The target was a bacterial GCM domain-containing protein, or possibly one domain of it, with the sequence: MRNFTDLNAWKEAHRLVLFIYRITKDFPREELFGLVNQLRRAVISITSNIAEGFSRSSYKEKSQFYSMALGSLTEVQNQLIVSRDLGYITKKDFEELEDITITVSKLLNGLIKKSKTMIHNS

The starting design was an 86-residue minibinder with the sequence: MIKFKKITKEEREEFFNKLLKQGLTKEEAQEFVDAAKEEIEKNPDIIDALLGGIAKFLDLSEKYGISDSTLSNIFGAFMELVKKLQ

In silico complex, binder last:
Amino acid sequence: MRNFTDLNAWKEAHRLVLFIYRITKDFPREELFGLVNQLRRAVISITSNIAEGFSRSSYKEKSQFYSMALGSLTEVQNQLIVSRDLGYITKKDFEELEDITITVSKLLNGLIKKSKTMIHNS
Amino acid sequence: MIKFKKITKEEREEFFNKLLKQGLTKEEAQEFVDAAKEEIEKNPDIIDALLGGIAKFLDLSEKYGISDSTLSNIFGAFMELVKKLQ
């Protein structure tokens, strides 16, 4: 594995980035500096933290950055629920986004577990 | 506010060549490079540069009919570029 873009966690998180950018184009203009900006920043932070964790040589640091990515994912999950309940995204789109967030969560937890195992075995 | 780094000619050419390898035309690749340069240079924060770049890259991908797979590779290359400039 030569680049963070080869990580399945990054690929799935990037899929989430594209989806969120596309659906937030249709949010009300009054949300541009509110919910739109918050969602977009949170989802970018997932992919950025995955990339950062990949680049770190310390397994402790890797675990910390991947955990920060998981925290950003939780923020996205919360804001997607808010967006659904405000009527900004359809039930169908919410369910698809929810499935992607679950997949990203599983992959991030896998990276965290692997990183923590390498701390104990080293 | 303090600008941390400017993108060099060599860094722009490297990114341009990566885009050509993704199958973009020279015209298409140049528009992506120009967008990347603009967003990096106006945004000293890495997340702000990424936000601006993604927004512009999505618009360009729709303009030129670029697949999500190719766009993912372009964004990965862009993220690498931005991180080098930290």
């Amino acid at each position: 594995m030569r680049n963070f873009t080869d990580l399945n966690a990054w690929k799935e998180a990037h899929r989430l980035v594209l989806f969120i950018y596309r659906i937030t184009k249709d949010f009300p203009r009054e949300e541009l500096f509110g919910l739109v900006n918050q969602l977009r920043r949170a989802v970018i932070s997932i992919t950025s933290n995955i990339a950062e964790g990949f680049s770190r040589s310390s397994y402790k640091e890797k675990s910390q950055f991947y955990s920060m990515a998981l925290g950003s994912l939780t923020e996205v999950q919360n804001q997607l629920i808010v967006s659904r309940d405000l009527g900004y995204i359809t039930k169908k789109d919410f369910e698809e986004l929810e499935d992607i967030t679950i997949t990203v969560s599983k992959l991030l937890n896998g990276l965290i577990k692997k990183s923590k195992t390498m701390i104990h075995n080293s | 506010m303090i600008k941390f780094k400017k993108i060099t000619k060599e860094e722009r050419e490297e990114f341009f060549n990566k885009l050509l390898k993704q199958g973009l035309t020279k015209e298409e690749a140049q528009e992506f490079v120009d967008a990347a340069k603009e967003e990096i240079e106006k945004n000293p924060d890495i997340i702000d540069a990424l936000l601006g770049g993604i927004a512009k890259f999505l618009d360009l991908s729709e303009k030129y009919g670029i697949s999500d797979s190719t766009l993912s590779n372009i964004f990965g290359a862009f993220m690498e570029l931005v991180k080098k400039l930290q």

The site on the target was largely helical. V17, L18, Y21 and I44 formed a hydrophobic patch, accompanied by the basic residues R22, K25, R40 and R41, while N3, F4, T5, W10, H14, T47, S48, A51 and E52 supplied a mixed, partly aromatic surface. The binder met this site with its third and fourth helices. No assay was performed, and all structures and effects on binding were computational predictions. Each variant was made from, and compared with, the best binder so far, termed the template.

In D68E/E80D, two acidic residues of helix 4 were exchanged. D68 had rested on target L18 and formed a salt bridge with target R22, while E80 had hydrogen-bonded to target N3 and lain against target F4. Predicted binding after the exchange was weaker. Both new side chains only grazed the target, suggesting that side-chain length mattered at one or both positions even with the charge conserved.

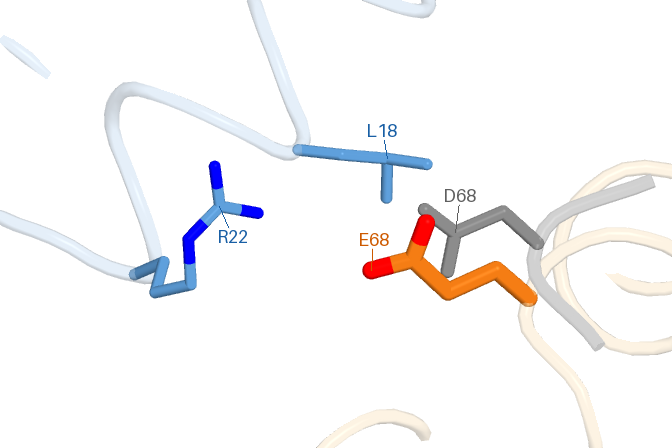
D68E is shown with target L18 and R22, with the old side chain in gray, the new one in orange and target residues in blue. In every panel, a dashed line is a polar contact in that particular model; the description keeps to bonds found in a majority of the models.

G76Y placed an aromatic ring in helix 4, where glycine had only brushed target F4, T5 and W10. The predicted outcome was a large loss of affinity. The complex could not be modeled reliably, but a plausible explanation was that the helix ran too close to the target to accommodate the ring.

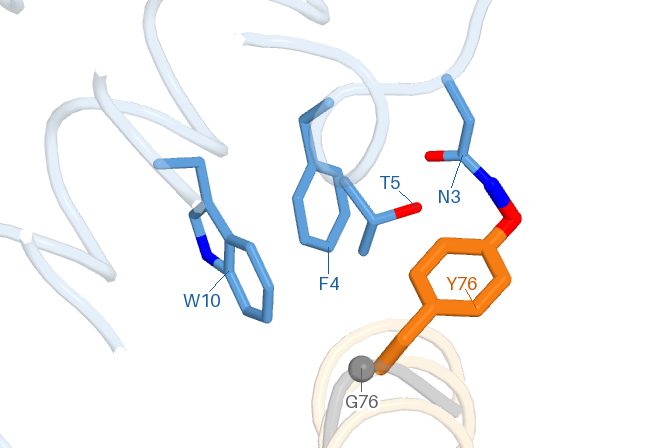
G76Y is shown with target N3, F4, T5 and W10.

M79I altered a helix 4 methionine that lay against target F4, T47 and S48. Computed affinity following this mutation turned out lower. Isoleucine contacted target F4 and W10 but no longer T47 or S48, so its shorter, branched side chain may have given up useful packing in this template.

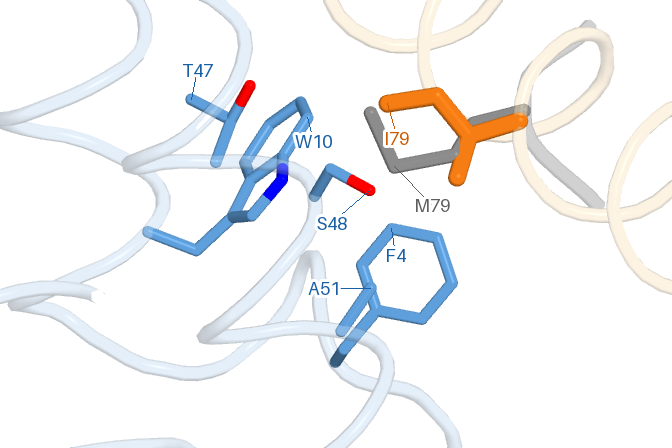
M79I is shown with target F4, W10, T47, S48 and A51.

G76Y/Q86R combined the tyrosine near target F4, T5 and W10 with a mutation of the binder's last residue, which had scarcely reached target E52. For this variant, the interface was predicted to bind far worse. No dependable binding geometry emerged. The tyrosine alone had behaved similarly, so the effect of the arginine could not be judged.

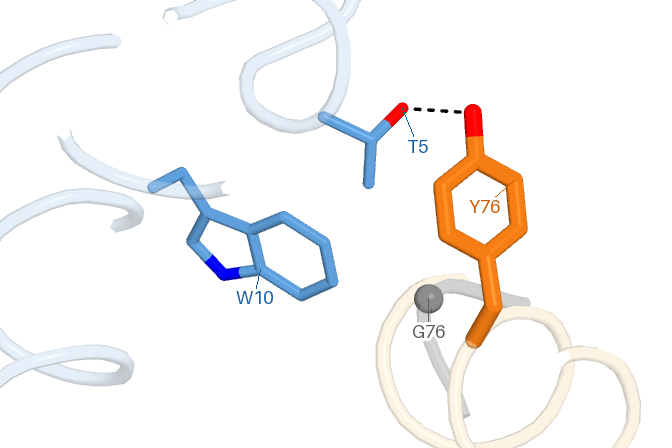
G76Y is shown with target T5 and W10.

L71F/E80R enlarged a helix 4 leucine that grazed target L18 and reversed the charge of the glutamate contacting target N3 and F4. Modeling suggested that the binder lost affinity, and its placement became uncertain. Crowding by the ring or loss of the glutamate's hydrogen bond could have been responsible, but the two were not separated.

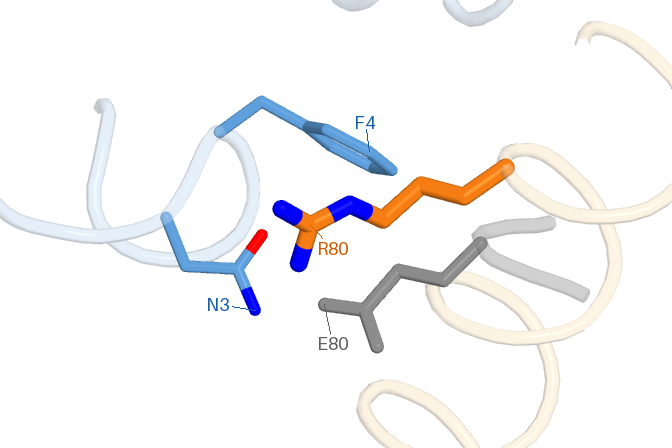
E80R is shown with target N3 and F4.

L58Q introduced an amide into helix 3, where leucine had packed against target L18 and Y21. The mutation was of interest because it greatly impaired predicted binding. Loss of hydrophobic packing without a compensating interaction was a possible cause, although there was no reliable structure in which to examine it.

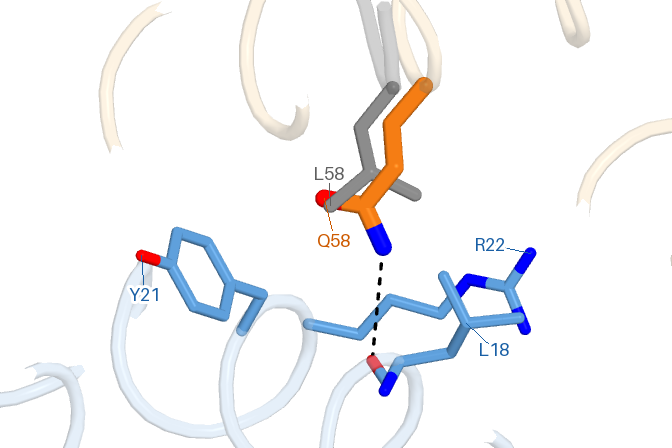
L58Q is shown with target L18, Y21 and R22.

I54L changed the branching of a helix 3 residue seated against target V17, Y21 and I44. Predicted binding after I54L was stronger, and this variant became the template. Of those partners, leucine retained only Y21, so the contacts did not explain the gain.

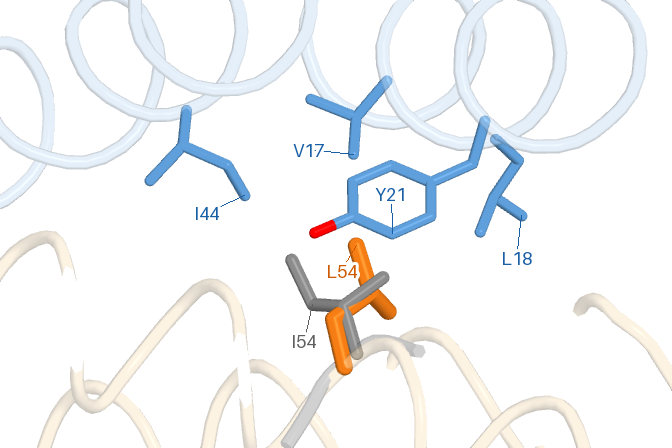
I54L is shown with target V17, L18, Y21 and I44.

L54M/A55G replaced that leucine, which rested on target Y21, and the adjacent alanine, which only skimmed the same tyrosine. The predicted outcome was a large gain of affinity, and both mutations were carried forward. M54 reached target V17, L18, Y21 and I44. Binder L58 and S72 gained contacts with target R22 and H14, respectively, while binder I47 and L51 lost theirs with target I44. Flexible methionine may have fitted the hydrophobic patch better, and glycine may have let the helix settle differently, but neither was tested alone.

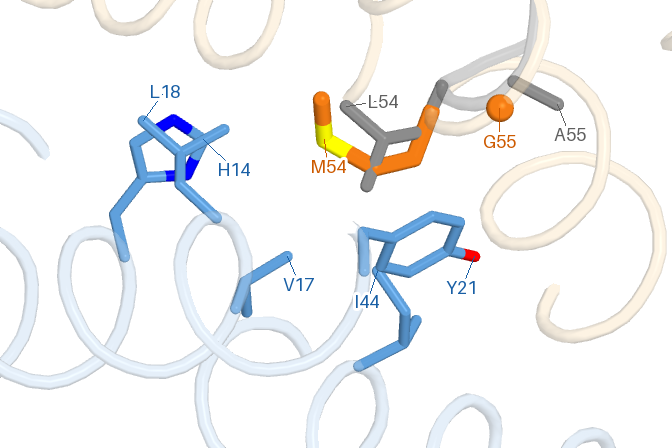
L54M/A55G is shown with target H14, V17, L18, Y21 and I44.

D45Q/L58S neutralized a loop aspartate salt-bridged to target R41 and shortened the leucine lying against target Y21 and R22. Computed affinity turned out much lower. Q45 hardly reached target R41, and S58 traded the leucine's packing for a hydrogen bond to target K25. That bond probably could not repay the combined loss of a salt bridge and nonpolar contact.

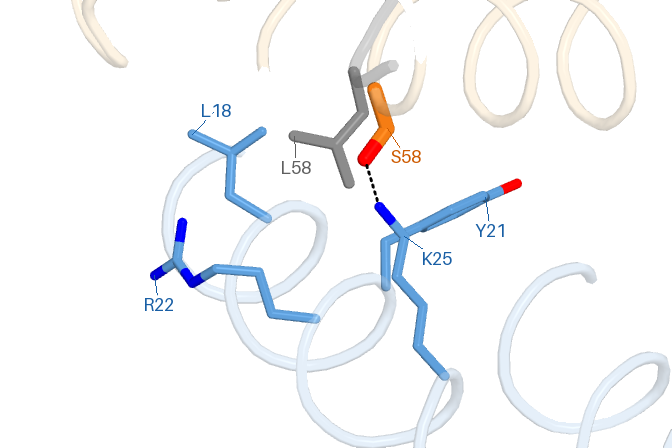
L58S is shown with target L18, Y21, R22 and K25.

L58E/S72I again replaced the leucine on target Y21 and R22, along with a helix 4 serine touching target H14. The resulting interface was predicted to bind far worse. Yet E58 formed salt bridges with target R22 and K25, and I72 contacted target W10 and H14. These apparently favorable contacts did not account for the result, which might have reflected lost packing on target Y21 or crowding at binder position 72.

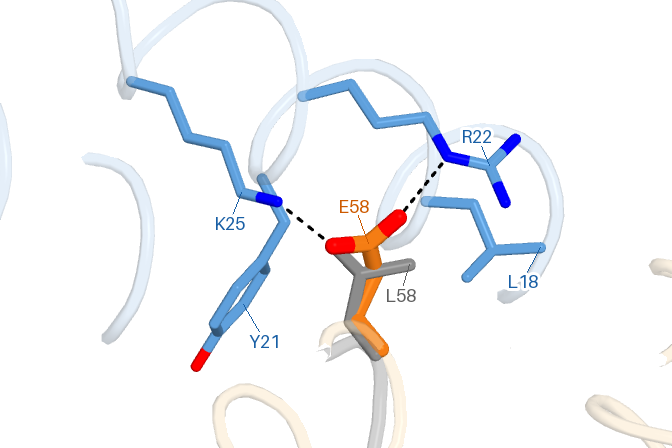
L58E is shown with target L18, Y21, R22 and K25.

L51S/M79I altered both contacting helices. L51 had lain against target R40 and R41, with a backbone hydrogen bond to target Y21, and M79 in this template touched target F4, W10, T47 and S48. Modeling suggested that the binder gained affinity, and the pair entered the template. S51 kept the backbone bond and added a side-chain hydrogen bond to target Y21, while I79 contacted target F4 and W10. Since M79I alone had been unfavorable, the new bond was a plausible source of the gain, but the template had changed in between and the credit remained uncertain.

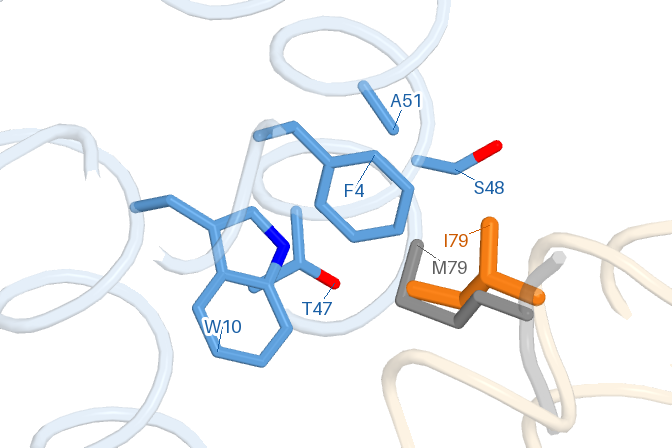
M79I is shown with target F4, W10, T47, S48 and A51.

N73K/Q86R added positive charges in helix 4 and at the C terminus, where neither original residue had a persistent target contact in this template. The pair was notable for leaving predicted binding about the same. K73 only brushed target T5 and D6. R86 formed a salt bridge with target E52 but also approached target R56, so attraction and repulsion may have offset each other.

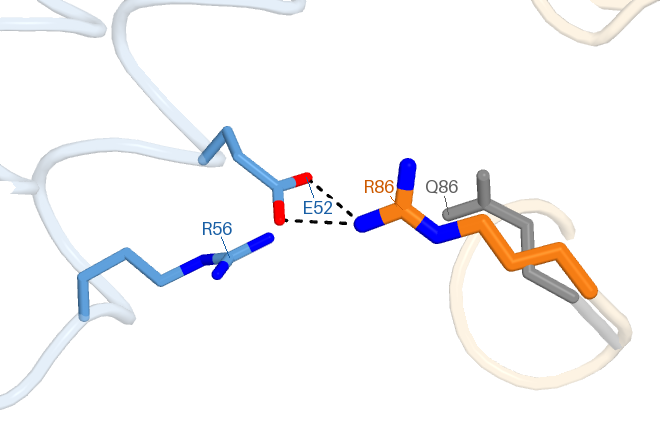
Q86R is shown with target E52 and R56.

D68Q/G76Y replaced the aspartate that contacted target L18 and paired with target R22, as well as the glycine near target F4, T5 and W10. Predicted binding afterward was much weaker. Q68 kept both partners, with a hydrogen bond in place of the salt bridge. Y76 lay against target N3, F4 and T5 and hydrogen-bonded to the first of these. Given the earlier tyrosine variants, accommodating the ring probably cost more than its contacts returned, although the lost charge may have contributed.

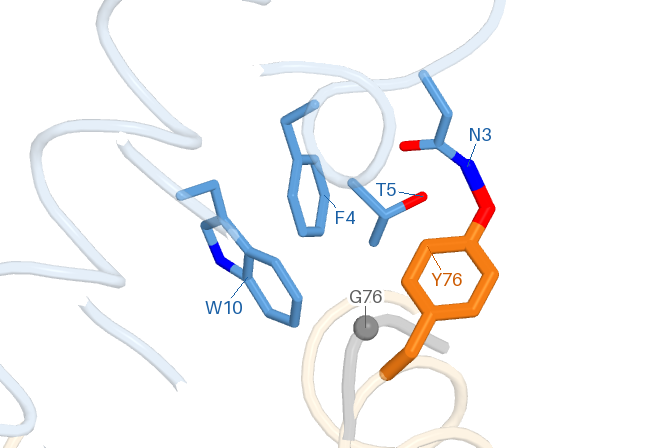
G76Y is shown with target N3, F4, T5 and W10.

L58V/S72G trimmed the leucine on target Y21 and R22 and removed the serine side chain on target W10 and H14. The modeled interface bound much as before, and the template was kept. V58 still touched target Y21, and the backbone of G72 hydrogen-bonded to target H14, suggesting that the lost contacts were either minor or compensated.

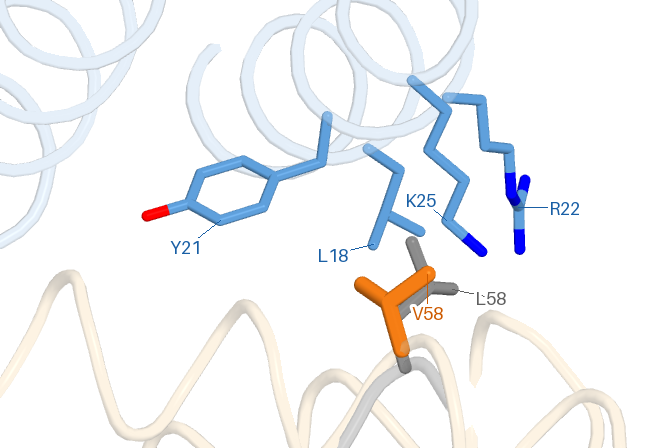
L58V is shown with target L18, Y21, R22 and K25.

S51V/L58D removed the hydroxyl bonded to target Y21 and put an acid in place of the leucine on target Y21 and R22. Modeling suggested that the binder roughly retained its affinity. V51 preserved the backbone hydrogen bond and packed against target R40, R41 and I44, while D58 formed salt bridges with target R22 and K25. These gains may have balanced the losses. A hydrophobic residue at binder position 58 was therefore not indispensable, although the similar salt bridges of L58E/S72I had accompanied a very different outcome.

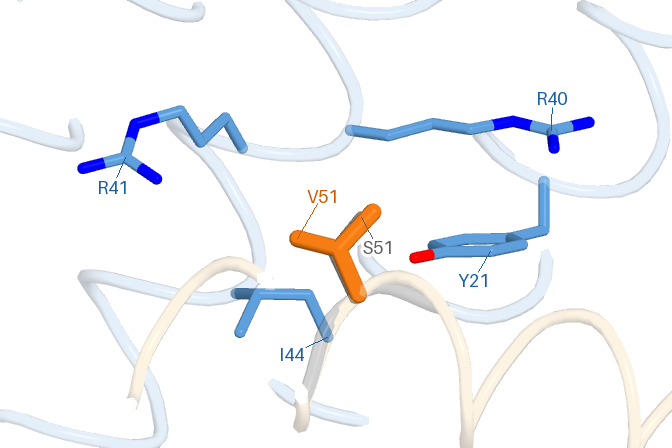
S51V is shown with target Y21, R40, R41 and I44.

G76N put a modest polar side chain at the glycine bordering target F4, T5 and W10. Computed affinity turned out far lower. N76 pressed against target T5 and W10, while binder I79 lost its packing on target W10 and binder E80 its packing on target F4. This supported the inference that added bulk here disturbed neighboring parts of helix 4.

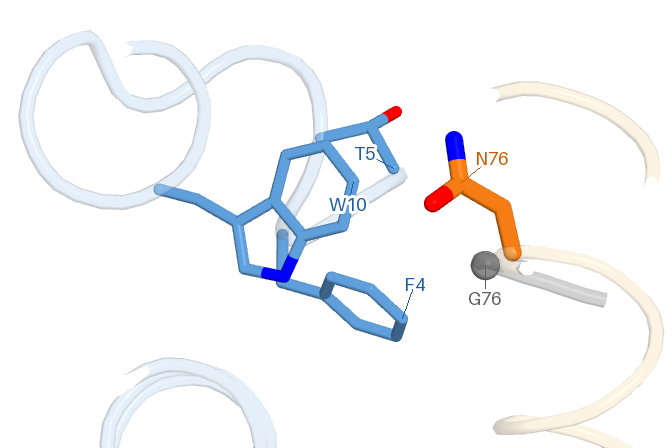
G76N is shown with target F4, T5 and W10.

S72G, made alone, removed the side chain resting on target W10 and H14. The predicted outcome was no appreciable change in affinity. Glycine made only glancing contact with target T5, W10 and H14, which implied that the serine's packing had contributed little.

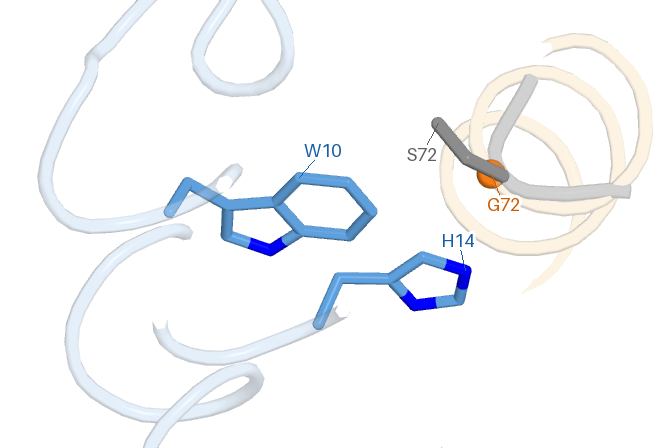
S72G is shown with target W10 and H14.

I46F introduced a ring at the start of helix 3, where isoleucine had no lasting contact with the target. The mutation was informative in that it hardly moved predicted binding. Phenylalanine merely grazed target S48, and was probably too peripheral to add useful packing.

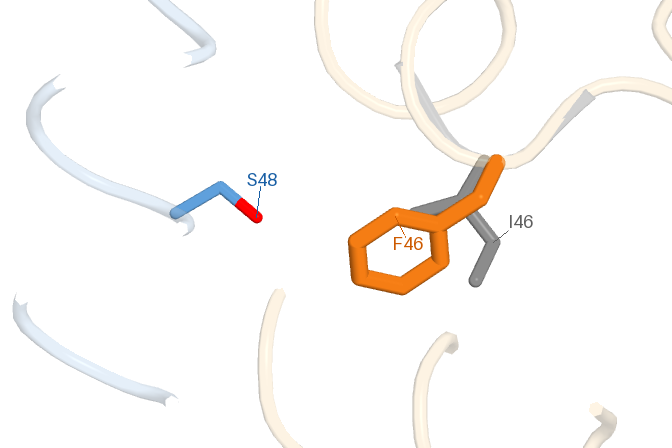
I46F is shown with target S48.

L58V, made alone, shortened the side chain lying against target Y21 and R22. Predicted binding after this mutation was about the same. Valine kept the contact with target Y21 but not R22, suggesting that a smaller hydrophobic group against the tyrosine was sufficient.

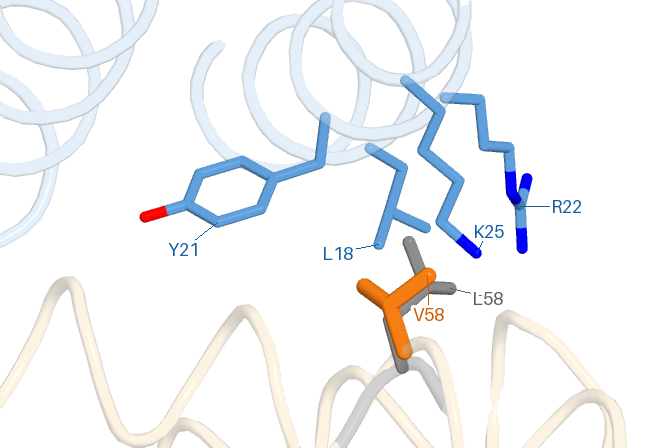
L58V is shown with target L18, Y21, R22 and K25.

The best design overall carried L51S/I54M/A55G/M79I relative to the start and had the sequence: MIKFKKITKEEREEFFNKLLKQGLTKEEAQEFVDAAKEEIEKNPDIIDALSGGMGKFLDLSEKYGISDSTLSNIFGAFIELVKKLQ

It was predicted to bind far better than the starting design, and its interface was modeled with confidence.

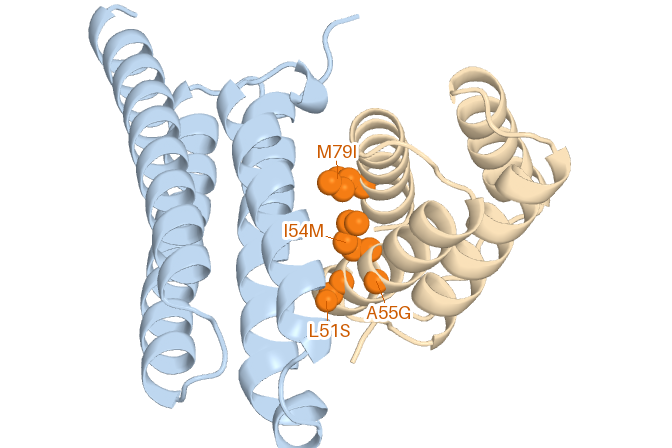
The final complex is shown with the target in pale blue, the binder in pale orange and the side chains that differ from the start as orange spheres.

Taken together, the predictions favored a binder that covered the target's hydrophobic patch and met the nearby basic residues with acids. On helix 3, the preferred arrangement was methionine at 54, paired with glycine at 55 and spanning target V17, L18, Y21 and I44. Serine at 51 offered a hydrogen bond to target Y21, and either leucine or valine at 58 packed against the same residue. Binder D45 and D48 paired with target R41, binder D59 and E62 with target K25, and binder D68 with target R22, although none of these salt bridges was tested in isolation. On helix 4, hydrophobic L71, F75 and I79 covered target L18, H14, I44, F4 and W10, while binder E80 bonded to target N3 and binder K83 to target S48 and E52. Isoleucine at 79 was favored only alongside L51S in the later template.

The predictions also favored small residues where helix 4 passed target W10, with serine or glycine at 72 and, above all, glycine at 76. The clearest change to avoid was added bulk at 76, where every variant was much worse. Polar residues at 58 were risky, being tolerated only in S51V/L58D, and all variants that altered binder D45, D68 or E80 lost predicted affinity, though always as double mutants. Peripheral additions at binder positions 46, 73 and 86 brought no predicted benefit.